Substitutions in an antibody Fv against a 4-fold beta flower protein

An asparagine on a loop of the target lay at the center of this site, with residues from both antibody chains gathered around it. The target was a 4-fold beta flower protein from Eubacteriales, possibly just one domain of it, and the binder was an antibody Fv. Every structure and every verdict on binding here came from computation, with nothing measured at the bench.

Target sequence: MTTYFYDQKSGNPVCYSSNAKDYYTMNGVAYAYVKNGYWYSYKDNSWIGWQKDNWLYDSNGNPLYFTEKR

Starting design: VH: EVQLVESGGGLVQPGGSLRLSCAASGFTISDSIMHWVRQAPGKGLEWVASISPGAGFTSYADSVKGRFTISADTSKNTAYLQMNSLRAEDTAVYYCARMDMSSPGRGGTFNGMDYWGQGTLVTVSS VL: DIQMTQSPSSLSASVGDRVTITCRASQSVDIYVAWYQQKPGKAPKLLIYSASSLQSGVPSRFSGSRSGTDFTLTISSLQPEDFATYYCQQKNKYPWTFGQGTKVEIK

In silico complex, binder last:
């Protein structure tokens, strides 16, 4: 089952995963890994944000990405 | 009931060090981003540093980078600010504040700094 | 860094007056502006978040609005307990920055 996340502002797809733990850009490049709802960049291990339900919030507490799940 | 209590302020010479503590109760600091904000006498508010203990994130104002270290001990539910190489311009009341990351606010974002401590005074003077 | 330019720096008003304080961001901050009230010797208190959302327990005479990068705090009918200094703050990106403050004094 493939999960897609979309940019909050544009609504465009940003990344996807088949296991909800490893996310890839729409071009198939490794983008982020998830530990306990925390998202980290594969590029530099920096904290991307917190996932709560179908939303990802950035380090400012602002919505960043969403998935179509309710 | 959410409470934040700062301690560790005092008088220190330039070049000296102090460690501030922010003891939290009524919530778990791992579910928050904790902040230090300072206010020089008669001046405005200046953000100093932030920590997400759960995510391992820290961020610092340019004016304190390399001199101050924010940290947390989740077993004591306490955040800290280690201040080294203190300067006269670091003289201020230091507040800790939380941003709760457990539930989004009404606007679909987490609120700003919704709870603050009473502040602790740091005076850097010869 | 995003600069928050707050005006006026001080004002004098009477109880019952409508008070308006403005804050301009040097670049887009979306809706991510908060307003704080600070009384002498006390910690700041959150009034408004996300530009216009009223924090729980804050009287309805306080309101916030946004037009582009311009943000406004309004007190519809000033009360004696509203004499304080007010700060805007952006949380669009680190470093978080505050306006310089607006001191509201009794006339």

Residues are numbered sequentially along each chain rather than by an antibody scheme. Those marked heavy-chain or light-chain belong to the binder, and the rest to the target.

The asparagine, Asn60, belonged to a loop running from Ser59 to Pro63. Light-chain Lys91, Asn92, Tyr94 and Trp96 made hydrogen bonds to this loop, while the heavy chain covered the neighboring aromatic residues: Trp47 on another loop, and Tyr38, Trp50 and Tyr57 on strands. Each mutant was built from the best design so far and compared with it.

1. The first mutant carried heavy-chain A55T/P104L. Ala55, in CDR-H2, had packed against the target's Tyr38 and Trp47, with a backbone hydrogen bond to Tyr40, and heavy-chain Pro104, in CDR-H3, had rested on Tyr57. The mutant ranked far lower. The Fv adopted a different pose, with heavy-chain Thr55 against Gln8, Trp55 and Pro63, and heavy-chain Leu104 against Tyr6. A branched threonine may not have fitted the alanine's space, though losing the rigid proline could also have been responsible.

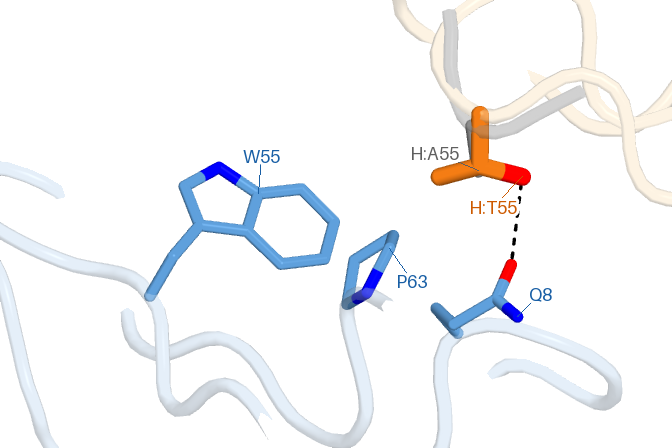
Heavy-chain A55T near target Gln8, Trp55 and Pro63, with the old binder laid onto the new pose, the old side chain gray, the new one orange and target residues blue. The close-ups each come from a single predicted structure, whose polar contacts are dashed; the description keeps to bonds found in a majority of the models.

2. Heavy-chain F57Y added a hydroxyl to a CDR-H2 ring that lay against Trp47 and Ser59. By the model, this mutant was much less likely to bind. The tyrosine kept both neighbors, but the backbone hydrogen bond between heavy-chain Phe110 and Gly61 disappeared. The hydroxyl may have nudged the Fv out of position, although the local contacts did not explain so large a drop.

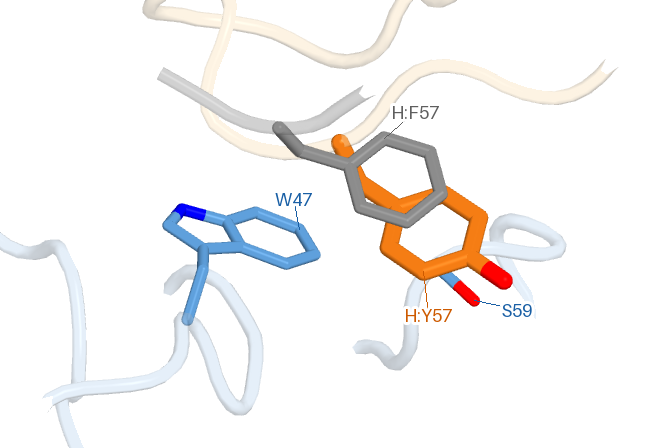
Heavy-chain F57Y with target Trp47 and Ser59.

3. Heavy-chain S52Q/S102Y/S103T/G107D came next. Ser52, in CDR-H2, had touched the target's Trp47, while the other three, all in CDR-H3, had no consistent contact. The mutant ranked higher and became the best design so far. Heavy-chain Gln52 stayed against Trp47 and formed a hydrogen bond to Tyr38, plausibly because its longer side chain could reach where serine could not. Heavy-chain Tyr102 grazed Lys52, and heavy-chain Thr103 and Asp107 made no lasting contact. The credit could not be divided among the four.

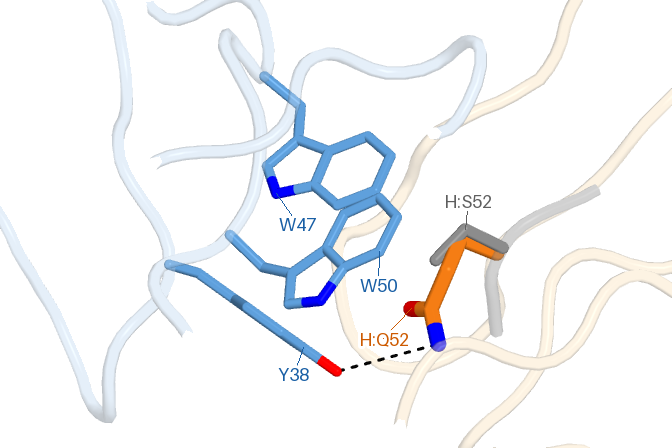
Heavy-chain S52Q with target Tyr38, Trp47 and Trp50.

4. Heavy-chain F110Y was combined with light-chain Y32F/K91L/K93P. Heavy-chain Phe110 had packed on Trp50, Tyr57 and Gly61, bonding backbone to backbone with the glycine. Light-chain Tyr32 had covered Asn62 and Pro63, light-chain Lys91 had hydrogen-bonded to Asn60 and Asn62, and light-chain Lys93 had brushed Asn60. The combination ranked much lower, and the model could not place the Fv with confidence. Leucine cannot donate side-chain hydrogen bonds as lysine does, and proline could have distorted CDR-L3, but neither was tested alone.

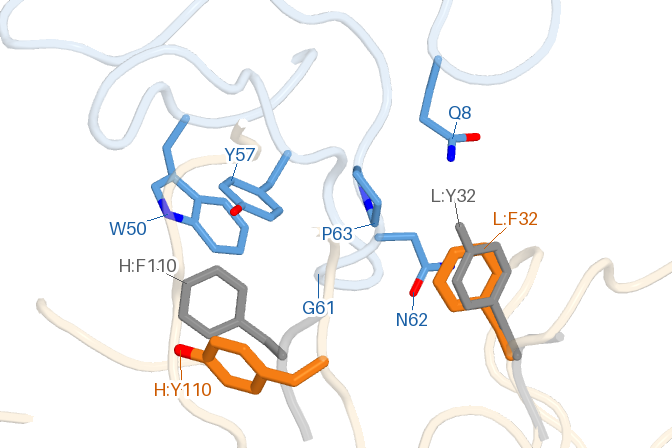
Heavy-chain F110Y and light-chain Y32F laid onto the earlier design's pose, with target Gln8, Trp50, Tyr57, Gly61, Asn62 and Pro63.

5. Heavy-chain T109D was paired with light-chain N92S. The threonine had packed on Pro63, and the asparagine had bonded to Asn60 through its own backbone. The model judged this mutant more likely to bind, and both substitutions were carried forward. Light-chain Ser92 kept the backbone bond, which needed no particular side chain, while heavy-chain Asp109 only skimmed Pro63. Heavy-chain Ile33 and Tyr102 gained packing on Trp50, whereas heavy-chain Met99 left Asn60 and heavy-chain Phe110 lost its bond to Gly61. Better coverage of the tryptophan may have outweighed those losses.

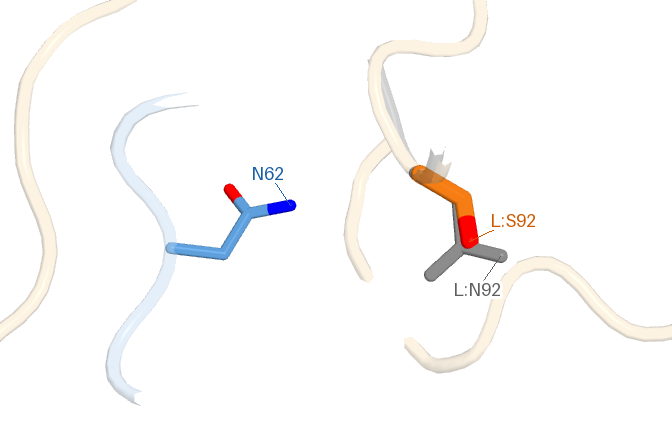
Light-chain N92S with target Asn62.

6. Light-chain K91R exchanged one positive residue for another in CDR-L3, where the lysine had hydrogen-bonded to Asn62 and to the backbone of Asn60. The ranking fell sharply. Arginine made the same bonds, so the contacts offered no explanation. Its broad, flat guanidinium group may have fitted the loop less well than lysine's compact amine, a reminder that equal charge does not make residues interchangeable.

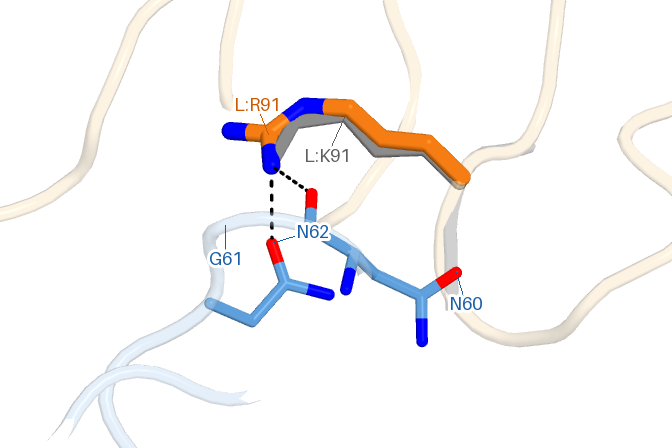
Light-chain K91R with target Asn60, Gly61 and Asn62.

7. Heavy-chain G112T replaced a CDR-H3 glycine that had no regular contact with the target. It ranked higher and took over as the best design so far. The threonine made no steady contact either, but its surroundings shifted. Heavy-chain Met99 now packed on Asn60 and Gly61, and heavy-chain Asp107 formed a salt bridge with Lys52, while heavy-chain Phe110 left Trp50 and light-chain Tyr32 left Pro63. Threonine allows far fewer backbone conformations than glycine, so it probably helped by reshaping or steadying CDR-H3.

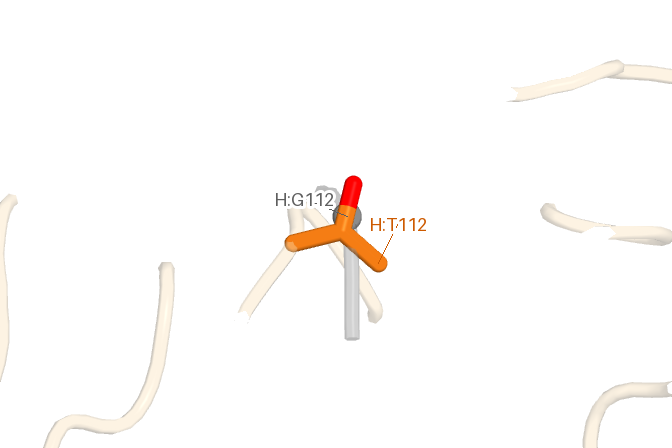
Heavy-chain G112T, with no target residue near enough to be drawn.

8. Heavy-chain A55G/M101F altered two residues that both lay on Tyr38 and Trp47. The alanine had also bonded to Tyr40, and the methionine had packed on Trp50 and bonded to it through its backbone. Binding was much less likely, by the model. Heavy-chain Gly55 hardly reached Tyr38, and heavy-chain Phe101 lay on Trp50, Tyr57 and Gly61, away from Tyr38 and Trp47. Heavy-chain Gln52 gained packing on Tyr38, but heavy-chain Ile33 lost both tryptophans and the salt bridge to Lys52 broke. Removing the methyl group or exchanging a flexible side chain for a rigid ring could each have loosened this patch.

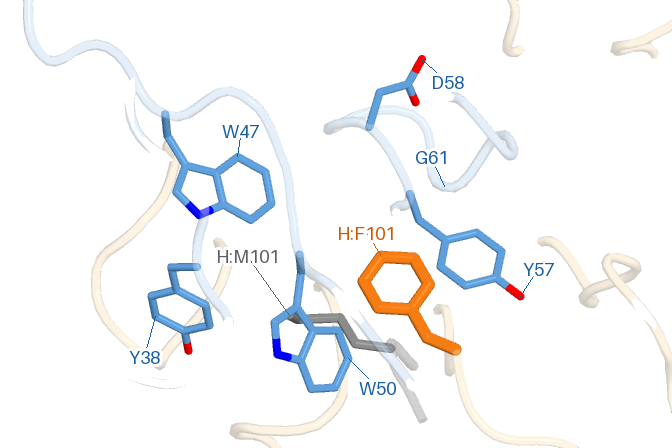
Heavy-chain M101F with target Tyr38, Trp47, Trp50, Tyr57, Asp58 and Gly61.

9. Heavy-chain D114E lengthened an acidic residue near the end of CDR-H3 that had no sustained contact with the target. The ranking barely moved, and the substitution was not kept. Glutamate also stayed clear of the target, so the same charge on a longer side chain presumably made little difference.

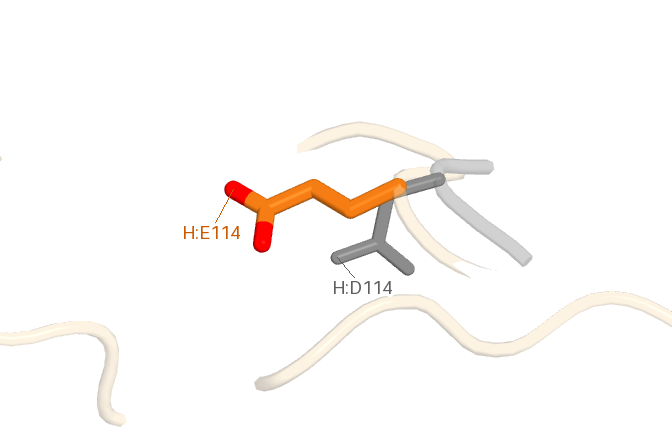
Heavy-chain D114E, with no target residue within drawing range.

10. Light-chain Y94F removed the hydroxyl from a CDR-L3 tyrosine that had packed on Ser59 and Asn60, hydrogen-bonding to the serine's backbone and, through its own backbone, to the asparagine. This mutant ranked far below the best design so far. Phenylalanine preserved the packing but neither bond. Across the interface, heavy-chain Gln52 lost its bond to Tyr38, and heavy-chain Met101 came away from Tyr38 and Trp47. The hydroxyl seems to have helped position the whole Fv.

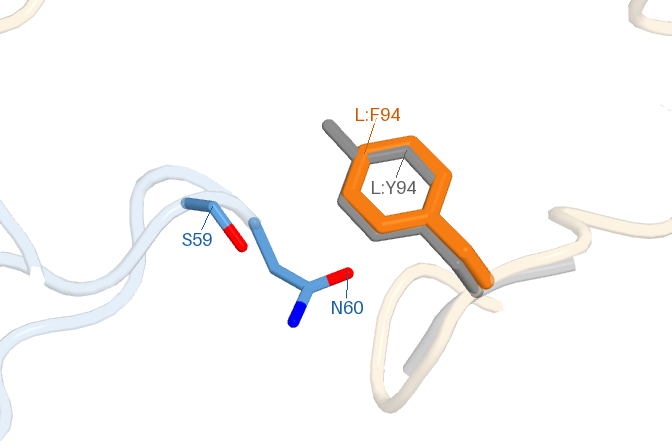
Light-chain Y94F with target Ser59 and Asn60.

11. Heavy-chain F57P was joined with light-chain K91R, replacing the ring on Trp47 and Ser59 along with the lysine bonded to Asn60 and Asn62. The model found the pair far less likely to bind and settled on no reliable pose. Proline offered much less surface to the tryptophan and may have bent CDR-H2, but the arginine had already been costly alone, so proline's share was unknown.

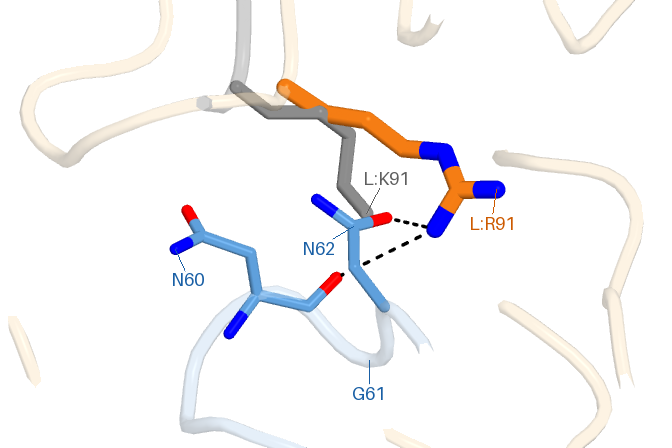
Light-chain K91R beside target Asn60, Gly61 and Asn62.

12. Heavy-chain D31E changed a CDR-H1 aspartate that had made no persistent contact. It ranked about level and was left behind. The glutamate found no partner either, which suggested that this position contributed little to the interface.

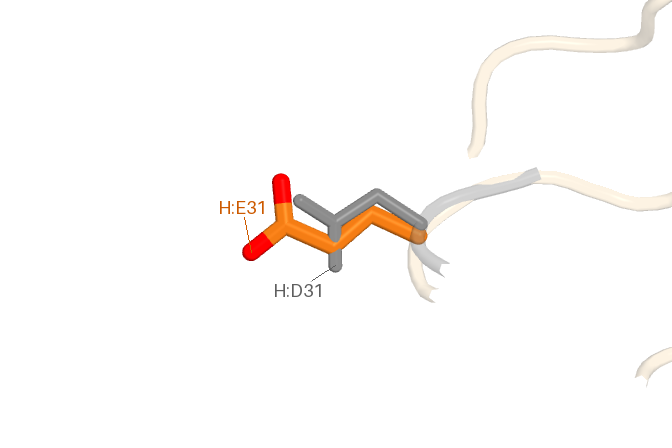
Heavy-chain D31E, with no target residue close enough to show.

13. Heavy-chain A55V/D109Y enlarged the alanine that met Tyr38, Trp47 and Tyr40, and an aspartate that lightly touched Tyr57, Gly61 and Pro63. The result was a much lower rank. Heavy-chain Val55 still packed on Tyr38 and Trp47 but lacked the backbone bond to Tyr40, while heavy-chain Tyr109 and light-chain Tyr32 both settled on Pro63. Heavy-chain Gln52 lost its bond to Tyr38, and heavy-chain Asp107 moved away from both Lys52 and the like-charged Asp53. Alanine may have been just the size for its space, since threonine, glycine and valine all lost the Tyr40 bond, but each had come with a second substitution.

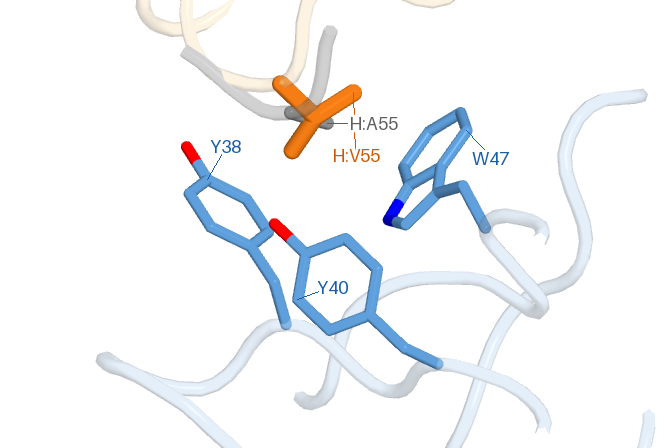
Heavy-chain A55V with target Tyr38, Tyr40 and Trp47.

14. Heavy-chain F110Y was then tried alone, on a ring that by now packed only against Asn62. The mutant was about as likely to bind as before, by the model, and was not adopted. Tyrosine touched both Gly61 and Asn62, apparently with room for its hydroxyl. This pointed toward the light-chain substitutions as the trouble in mutant 4, although the ring had sat differently in that design.

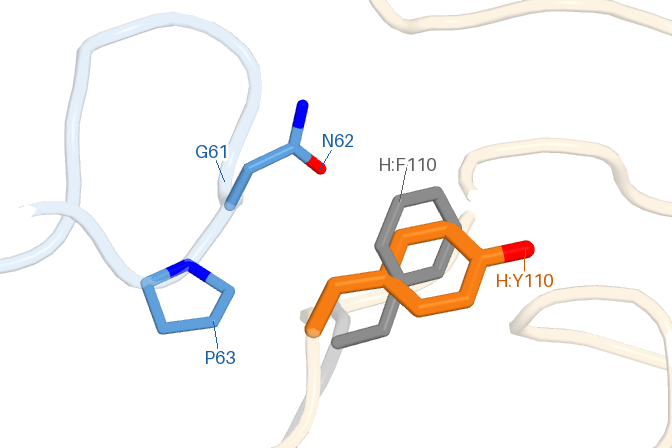
Heavy-chain F110Y with target Gly61, Asn62 and Pro63.

15. Heavy-chain G54W put a large ring on a CDR-H2 glycine that had just grazed Tyr38 and Tyr40. Its rank was essentially unchanged, so the glycine stayed. The tryptophan packed on Tyr38, while light-chain Tyr94 lost its backbone bond to Asn60. The position evidently had space, and the gain and loss may have canceled.

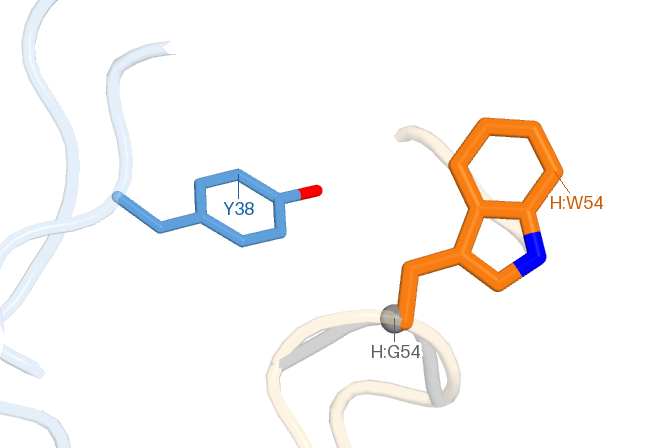
Heavy-chain G54W with target Tyr38.

16. Heavy-chain Y102P replaced a CDR-H3 tyrosine that had come to lie on Trp50 and Lys52. The mutant ranked a long way lower. Proline touched Trp50 and Tyr57, and heavy-chain Met101 abandoned Tyr38 and Trp47 for Lys52. Heavy-chain Gln52 gained contact with Trp50 but lost its bond to Tyr38. Proline's constrained backbone probably redirected the loop, on top of the loss of the aromatic ring.

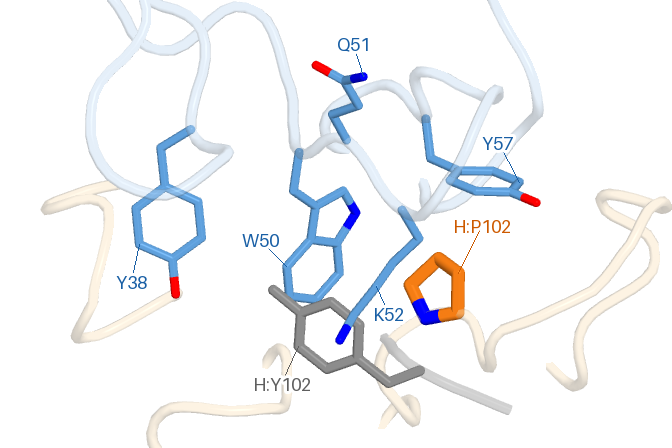
Heavy-chain Y102P with target Tyr38, Trp50, Gln51, Lys52 and Tyr57.

The best design overall was mutant 7, carrying heavy-chain S52Q/S102Y/S103T/G107D/T109D/G112T and light-chain N92S. It ranked far higher than the starting design, and its interface was predicted with confidence.

Final design: VH: EVQLVESGGGLVQPGGSLRLSCAASGFTISDSIMHWVRQAPGKGLEWVASIQPGAGFTSYADSVKGRFTISADTSKNTAYLQMNSLRAEDTAVYYCARMDMYTPGRDGDFNTMDYWGQGTLVTVSS VL: DIQMTQSPSSLSASVGDRVTITCRASQSVDIYVAWYQQKPGKAPKLLIYSASSLQSGVPSRFSGSRSGTDFTLTISSLQPEDFATYYCQQKSKYPWTFGQGTKVEIK

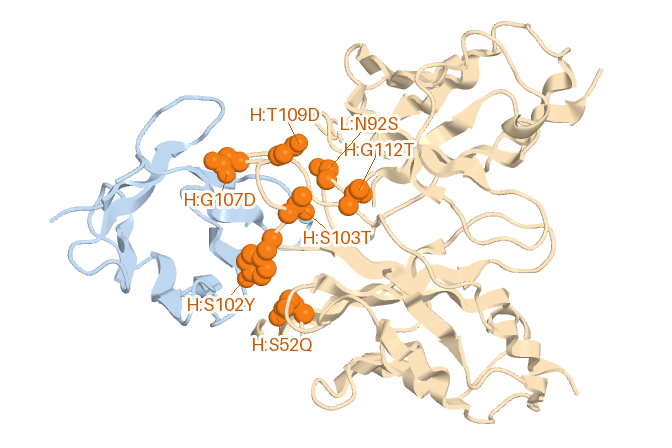
The whole final complex, with the target pale blue, the binder pale orange and side chains that differ from the start shown as orange spheres.

The predictions favored a binder that met the Ser59 to Pro63 loop with precisely placed hydrogen bonds. Lysine at light-chain 91 and tyrosine at light-chain 94 had the strongest support, since even their closest relatives ranked far lower. Light-chain Trp96, the backbone of light-chain Ser92 and the backbone of heavy-chain Asn111 completed this network.

Over Tyr38, Trp47 and Trp50, the predictions favored closely fitted, mostly nonpolar side chains: heavy-chain Ile33, Ala55, Phe57, Met101 and Tyr102, with heavy-chain Gln52 bonding to Tyr38. Among these, only Phe57 and Tyr102 were replaced singly. Threonine was preferred to glycine at heavy-chain 112, probably for the shape it gave CDR-H3. Acidic residues at heavy-chain 107 and light-chain 30 paired with Lys52 and Lys9, though their separate worth was untested.

The changes to avoid, by the model, were arginine at light-chain 91, removing the hydroxyl at light-chain 94, adding one at heavy-chain 57, proline at heavy-chain 102 and, less certainly, resizing heavy-chain Ala55. The substitutions tried singly at heavy-chain 31, 54, 110 and 114 were tolerated but brought no predicted gain.